The target is a DUF306 domain-containing protein from Corynebacterium.

Target sequence: MLSLLLLLPGCGIISGGRNEALDGTWRFQDFGASAGPSSGNPGLIVTMTLDAGDVSGSTGVNSYQGTYTWKANGFFKFDELAVTERGGAPAAMVFERRFLDSIEDVRSYELVDTKLRLGDGDGGELLVFAPVP

Starting binder sequence: NERAGSGKLMIRIRLDDPSEVIAEKLREFYTRTLRSVLKAQKAAGDPSPNVKRFIRLIEAVLREYAAAQ

Computed backbone of the complex, before any changes:
Amino acid sequence: MLSLLLLLPGCGIISGGRNEALDGTWRFQDFGASAGPSSGNPGLIVTMTLDAGDVSGSTGVNSYQGTYTWKANGFFKFDELAVTERGGAPAAMVFERRFLDSIEDVRSYELVDTKLRLGDGDGGELLVFAPVP
Amino acid sequence: NERAGSGKLMIRIRLDDPSEVIAEKLREFYTRTLRSVLKAQKAAGDPSPNVKRFIRLIEAVLREYAAAQ
Repeated sequence: MLSLLLLLPGCGIISGGRNEALDGTWRFQDFGASAGPSSGNPGLIVTMTLDAGDVSGSTGVNSYQGTYTWKANGFFKFDELAVTERGGAPAAMVFERRFLDSIEDVRSYELVDTKLRLGDGDGGELLVFAPVP
Repeated sequence: NERAGSGKLMIRIRLDDPSEVIAEKLREFYTRTLRSVLKAQKAAGDPSPNVKRFIRLIEAVLREYAAAQ
């Protein structure tokens, strides 16, 4: 049962393409201005692993996985996502809702100063991730 | 790029739910994923060998999950 969430087909089957600069594990650093006032995360380890069209990670409370689409012109969009539904501390649940709402709105990406910045496609920044050391 | 029309499709999976409920949600998730891949492939023409392999893998995963119920 639980292992089925981890058995998604590999990247070469789904996406057909790879942006090596996106591949890897990213740690959430902060929300962008278009996601509302910046407050950082509540001390949780929030991650996003990208692998040639496959995405997986942690909201700090729940695990998520699915796929994403990207283009060289800066387009980025999460496709279908499956997310577990565990409860956590109130602050962690507030963060998760904001994080996942932002994820649903992402339409662009930019790699600047080794950080991955995800935006709304209209010039607004939503999420900032730092590479995992 | 347009933000409209993408849909808000996060499937929530409660790990404490009965296995048949989880199975149905996983079936829905893989079905939606397959539909997205087929839509992208239609825009590119005939299904590639990779898309055909993906269809077979999804079908196999769903069979294994149903058998585990």

All structures and binding outcomes here were computed rather than measured.

## Trial 1: R12F+I22W

The binder's Arg12, on its strand, lay against the target's Val83 and Glu85, hydrogen-bonded to the Thr84 backbone and formed a salt bridge with Glu96. Ile22, in the binder's first helix, had no lasting contact.

Next to the baseline, then the starting design, this variant was predicted to bind worse. It had no reliable pose, perhaps because phenylalanine cannot supply arginine's polar bonds, though the bulky tryptophan may also have contributed.

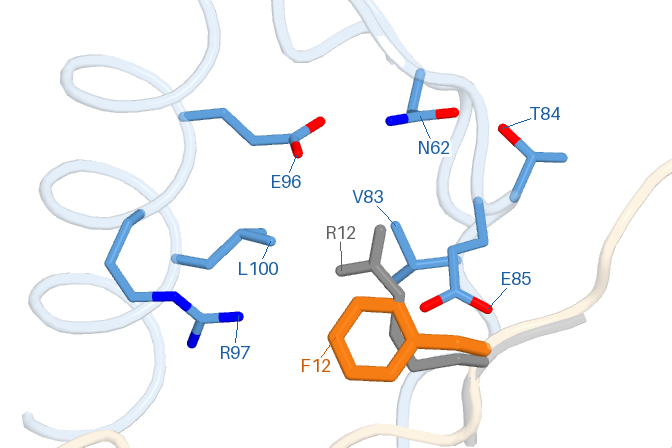
R12F near target Val83, Glu85 and Glu96, with the old side chain gray, the new one orange and target residues blue. The close-ups each come from a single predicted structure, whose polar contacts are dashed; the text counts only contacts that most of the models share.

## Trial 2: N1D+R3Q+R32L+L57V

Binder residues Asn1 and Arg3 made no regular contact. Arg32, in the second helix, touched target Glu80, and Leu57, in the third, touched target Pro9.

The variant lost on predicted affinity, and its placement was uncertain. Removing positive charge against an acidic target may have hurt, but no edit could be singled out.

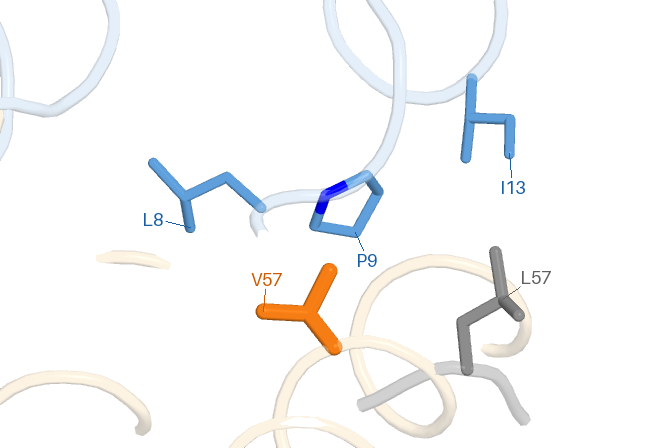
L57V, overlaid on the earlier pose, near target Leu8, Pro9 and Ile13.

## Trial 3: F29L+Q41T

Phe29, in a binder loop, rested on target Glu80, Leu81 and Ala82. Gln41, in the second helix, had no stable contact.

Modelled binding improved greatly, and this variant became the baseline. The binder shifted: Leu29 touched only Glu80, binder Tyr30 gained packing and a backbone hydrogen bond with that same residue, and binder Arg32 reached target Thr67. Thr41 made no lasting contact. The smaller leucine may have let the loop settle, although the edits were not tested separately.

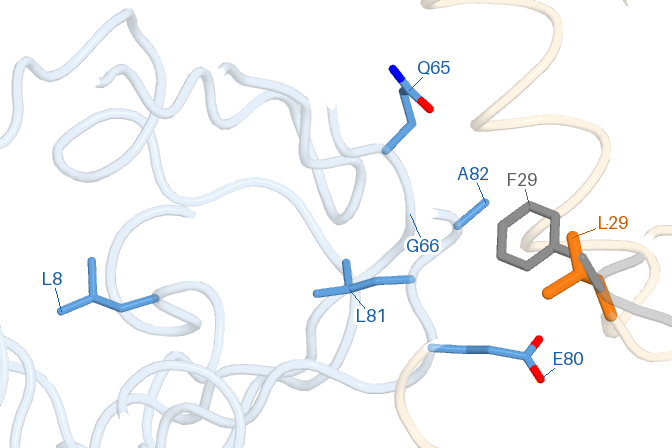
F29L near target Glu80, Leu81 and Ala82.

## Trial 4: L9P+I13V

The binder's Leu9, just before its strand, touched target Phe78, Asp79 and Glu104 and shared a backbone hydrogen bond with Leu81. Binder Ile13 paired backbone to backbone with target Val83 and Glu85.

The computed outcome was a large loss of binding, with no dependable pose. Proline restricts the backbone and lacks an amide hydrogen, so it plausibly disturbed the strand pairing more than the modest change to valine did.

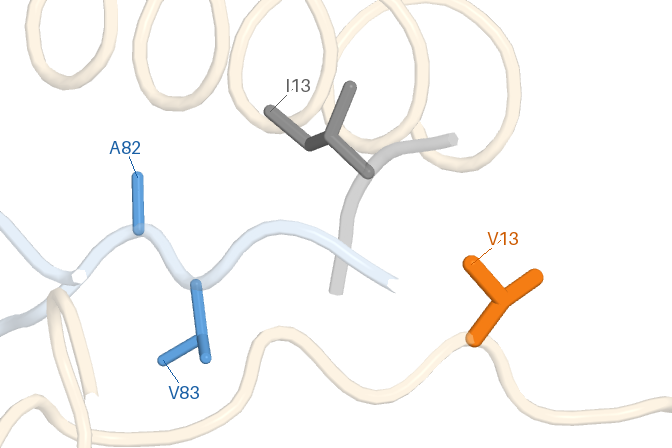
I13V, overlaid on the earlier pose, near target Ala82 and Val83.

## Trial 5: R3E+L15M+R32S+S36D

On the binder, Arg3 had no regular partner and Leu15 touched target Thr84. Arg32 lay on target Thr67 and formed a salt bridge with Asp79, while Ser36 hydrogen-bonded to target Asp54 and the Gly66 backbone.

This variant was expected to bind far worse than the baseline and could not be placed reliably. The edits made the binder more negative, and an aspartate beside target Asp54 could have been especially repulsive.

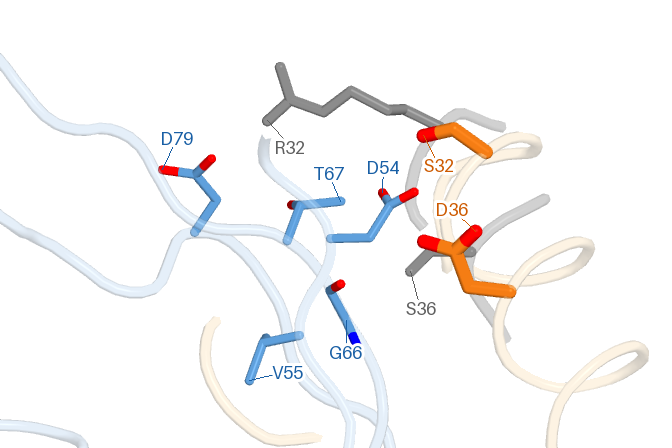
S36D and R32S near target Asp54, Gly66, Thr67 and Asp79.

## Trial 6: I13R+E28Y

Binder Ile13 made its backbone bonds to target Val83 and Glu85, while Glu28, in the first helix, only grazed target Glu80.

The variant lost heavily on predicted affinity, and no clear pose emerged. The contacts do not explain this, though a charged residue replacing isoleucine might have unsettled the binder's own fold.

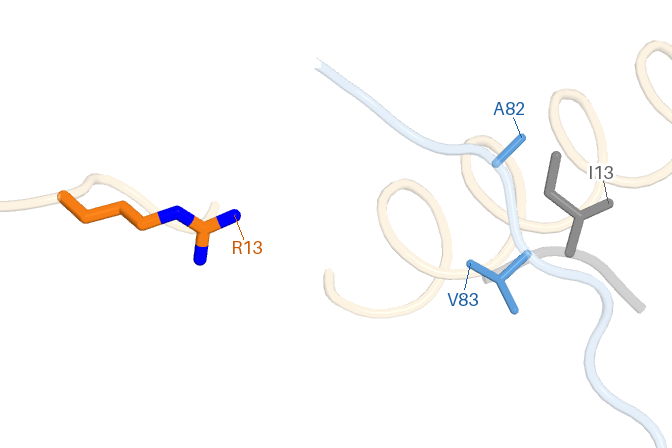
I13R, overlaid on the earlier pose, near target Ala82 and Val83.

## Trial 7: Y30S+T33S

The binder's Tyr30 and Thr33 both pressed against target Glu80 and hydrogen-bonded to it, Tyr30 through its backbone.

Modelled binding remained comparable, and the baseline stayed. Ser30 kept the backbone bond and added another hydrogen bond to Glu80, while Ser33 preserved threonine's contacts. Hydrogen bonding seemed to matter more here than an aromatic ring.

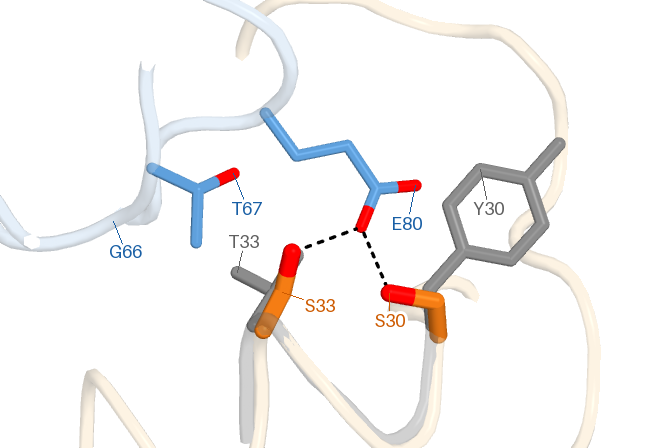
T33S and Y30S near target Gly66, Thr67 and Glu80.

## Trial 8: L9K+I13L

Binder Leu9 rested on target Phe78, Asp79 and Glu104, and both it and Ile13 made backbone bonds to the target strand.

The prediction was no real change in binding, so neither edit was kept. Lys9 gave up leucine's packing but bonded to the backbones of target Asp79 and Leu81, and Leu13 kept the existing pairing. Nearby packing was both gained and lost. Preserved backbone pairing probably explains the tie.

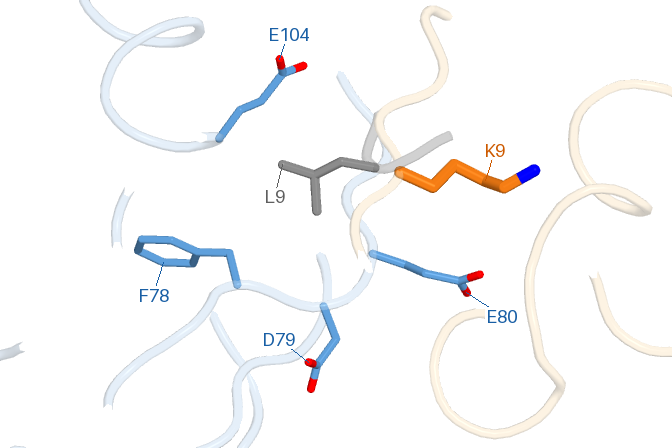
L9K near target Phe78, Asp79 and Glu104.

## Trial 9: M10I+S36A

Met10, on the binder's strand, nestled among target Leu81, Val83, Leu100, Ile103 and Glu104. Binder Ser36 hydrogen-bonded to target Asp54 and Gly66.

Compared with the baseline, the variant was predicted to bind far worse, and its pose was unresolved. Methionine's flexible, unbranched chain can reach into a hydrophobic pocket that the shorter, branched isoleucine may fit poorly, although Ser36 changed too.

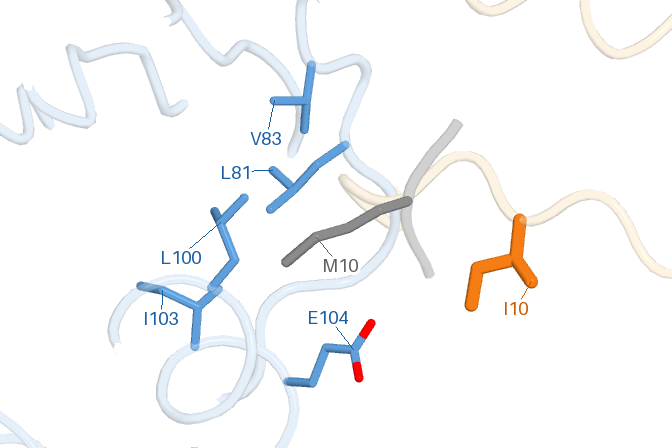
M10I, overlaid on the earlier pose, near target Leu81, Val83, Leu100 and Ile103.

## Trial 10: R3P+R12L

Binder Arg3 had no steady partner, whereas Arg12 spanned target Val83 to Glu85 and paired with Glu96.

The variant lost badly on computed affinity and had no trustworthy pose. Like phenylalanine, leucine offers hydrophobic surface but no charge, which again suggested that Arg12's polar bonds mattered.

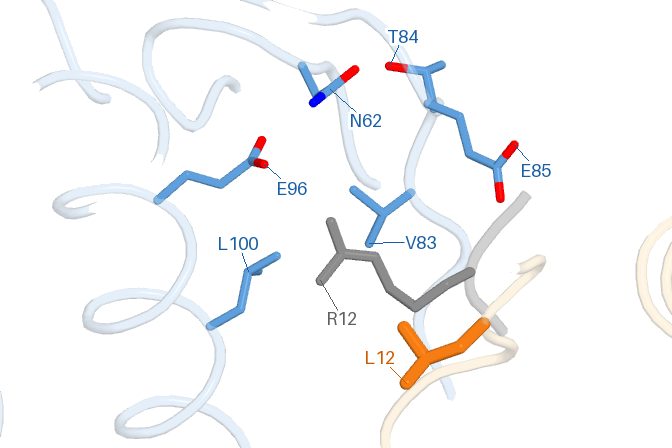
R12L near target Val83, Thr84, Glu85 and Glu96.

## Trial 11: K25R+Y30I+R32Y+V37M

The binder's Lys25 brushed target Glu85, and Tyr30 held Glu80. Binder Arg32 engaged target Thr67 and Asp79, and Val37 sat on target Gln65.

Predicted binding deteriorated sharply, leaving no convincing pose. Larger or differently branched side chains may have crowded the loop and second helix, but the cause remained unclear.

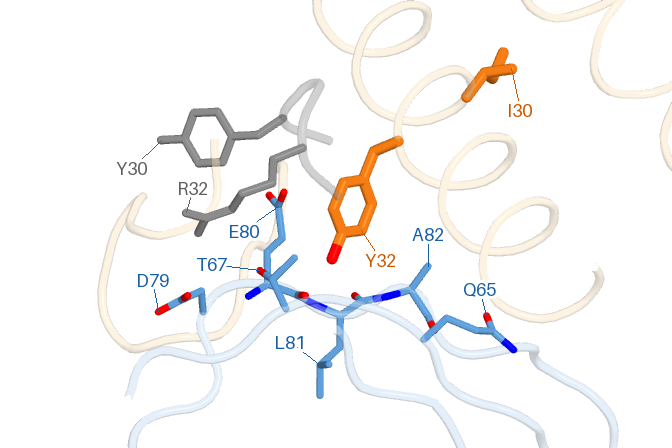
R32Y and Y30I, overlaid on the earlier pose, near target Thr67, Asp79 and Glu80.

## Trial 12: L9Y+R14Y

These residues flanked the binder's strand, Leu9 against target Phe78, Asp79 and Glu104, and Arg14 against target Glu85.

The modelled result was a large loss of binding, without a settled pose. Tyrosine may have been too bulky where flexible lysine was tolerated, or Arg14's charge may have been missed beside Glu85.

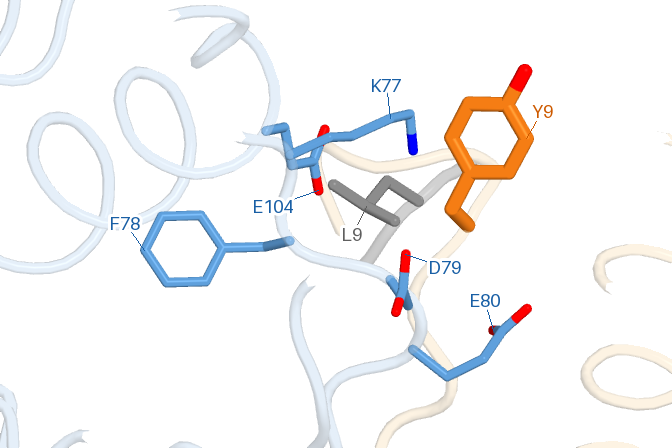
L9Y near target Phe78, Asp79 and Glu104.

## Trial 13: M10I+I11V+R12F+S36A

Binder Met10 occupied the target's hydrophobic pocket, Ile11 made backbone bonds to target Leu81 and Val83, and Arg12 paired with target Glu96. Binder Ser36 bonded to target Asp54 and Gly66.

This variant was expected to bind much more weakly than the baseline, and its position was undefined. Altering both the pocket residue and the salt bridge probably undermined the strand's grip.

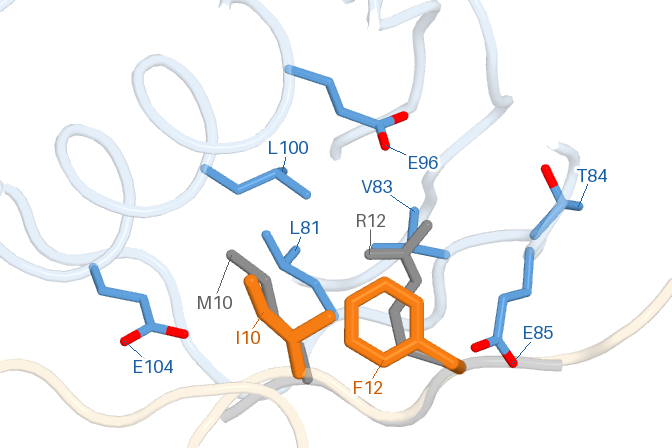
M10I and R12F near target Leu81, Val83, Glu96 and Leu100.

## Trial 14: K8R+I11L+L29W+T33R

The binder's Lys8 skimmed target Glu80, Leu29 rested on it and Thr33 hydrogen-bonded to it. Binder Ile11 paired with target Leu81 and Val83.

The variant lost by a wide margin on predicted affinity. Leu11 kept its pairing, and Trp29 spread across target Gln65, Gly66 and Glu80 to Ala82. Yet the pose shifted, Arg8 and Arg33 made only glancing contacts, and binder Tyr30 and residue 33 lost their hydrogen bonds to Glu80. A new salt bridge from binder Arg32 to Glu80 did not make up the difference. As with Phe29, a large ring may have held the loop out of position.

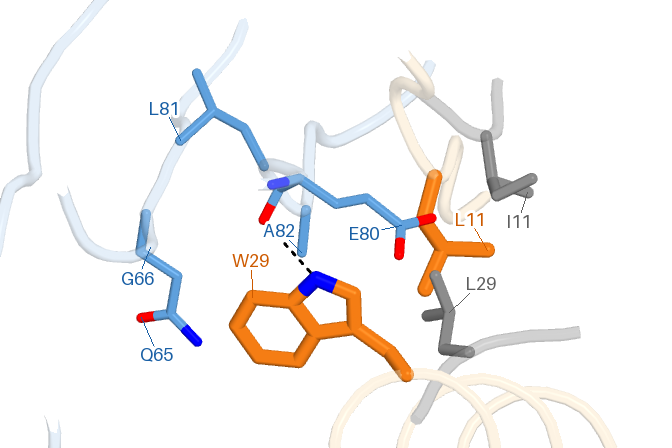
L29W and I11L near target Gln65, Glu80, Leu81 and Ala82.

## Trial 15: D17A+Y30R+S36A+F54Y

Binder Asp17 and Phe54 had no persistent contact in the baseline. Tyr30 held target Glu80, and Ser36 hydrogen-bonded to target Asp54 and Gly66.

Computed binding improved, and this variant became the baseline. Arg30 retained tyrosine's contacts, Ala36 packed against Asp54 and Gly66, Tyr54 grazed target Ala82, and Ala17 stayed clear. Salt bridges from binder Arg32 to target Asp79 and binder Lys39 to target Asp54 disappeared, so the contacts do not readily explain the gain. A more positive overall charge may have helped. The tolerance of Ala36 here also pointed toward M10I as the problem in trial 9.

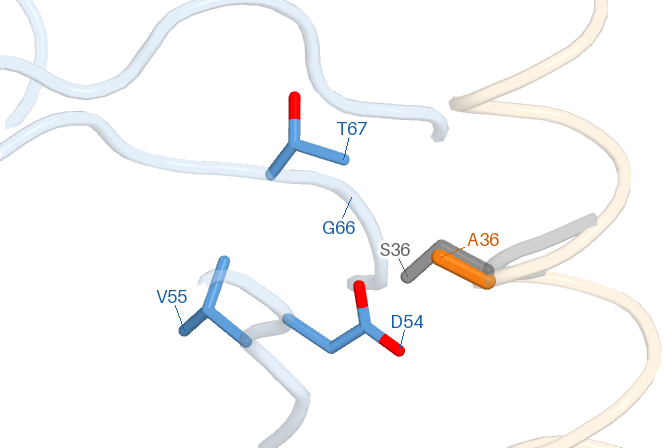
S36A near target Asp54, Gly66 and Thr67.

## Trial 16: L9V+A36L+V37Y+T41I

Binder Leu9 touched target Phe78, Asp79 and Glu104. In the second helix, Ala36 sat on target Asp54 and Gly66, Val37 rested on Gln65, and Thr41 brushed it.

The predicted outcome was a steep loss of binding, with no credible pose. Enlarging the helix side chains may have pushed the binder away, though the shorter Val9 could share the blame.

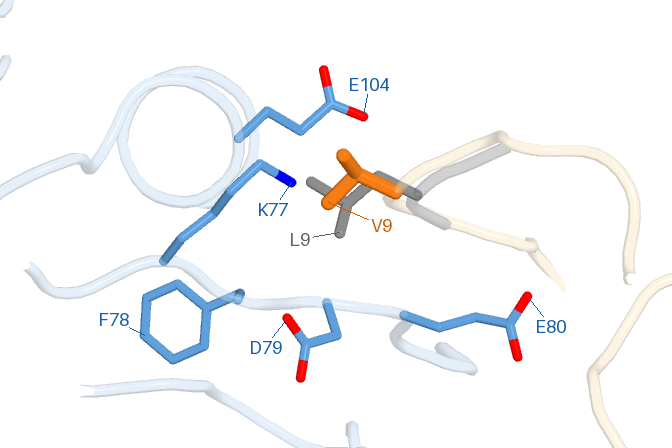
L9V near target Phe78, Asp79 and Glu104.

## What the target wants

The best design came from trial 15 and carried D17A+F29L+Y30R+S36A+Q41T+F54Y. It had a confidently modelled interface and was predicted to bind far better than the start.

Final binder sequence: NERAGSGKLMIRIRLDAPSEVIAEKLRELRTRTLRAVLKATKAAGDPSPNVKRYIRLIEAVLREYAAAQ

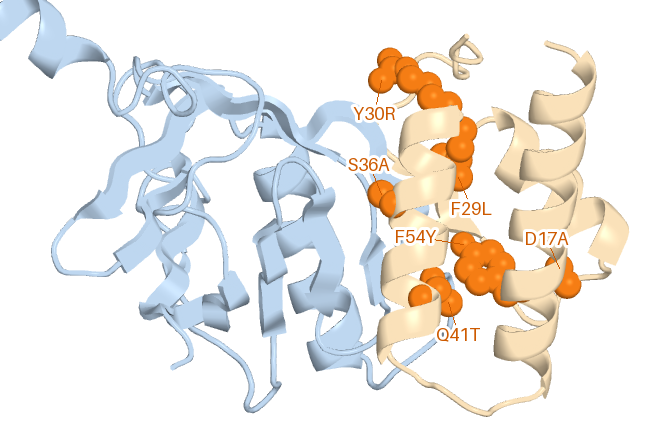
The final complex, with the target pale blue, the binder pale orange and side chains changed from the start as orange spheres.

The predictions favor backbone pairing between binder residues 9 to 13 and target Leu81 to Glu85. Along that stretch, they favor Met10 in the pocket of target Leu81, Val83, Leu100 and Ile103, and Arg12 reaching target Glu96. Leucine or lysine suited binder position 9, and isoleucine or leucine suited 13.

Around target Glu80, they favor a binder with leucine at 29, a backbone hydrogen bond from 30 and a small hydroxyl side chain at 33. The second helix did best with compact residues at 36 and 37 facing target Asp54, Gln65 and Gly66. Its Arg32 lay on target Thr67, and its Lys39 paired with target Asp51.

Since edits always came in groups, the cautions are inferences. The predictions discourage proline or tyrosine at binder position 9, isoleucine at 10, hydrophobic replacements for Arg12, large rings at 29, and bulk or negative charge at 36.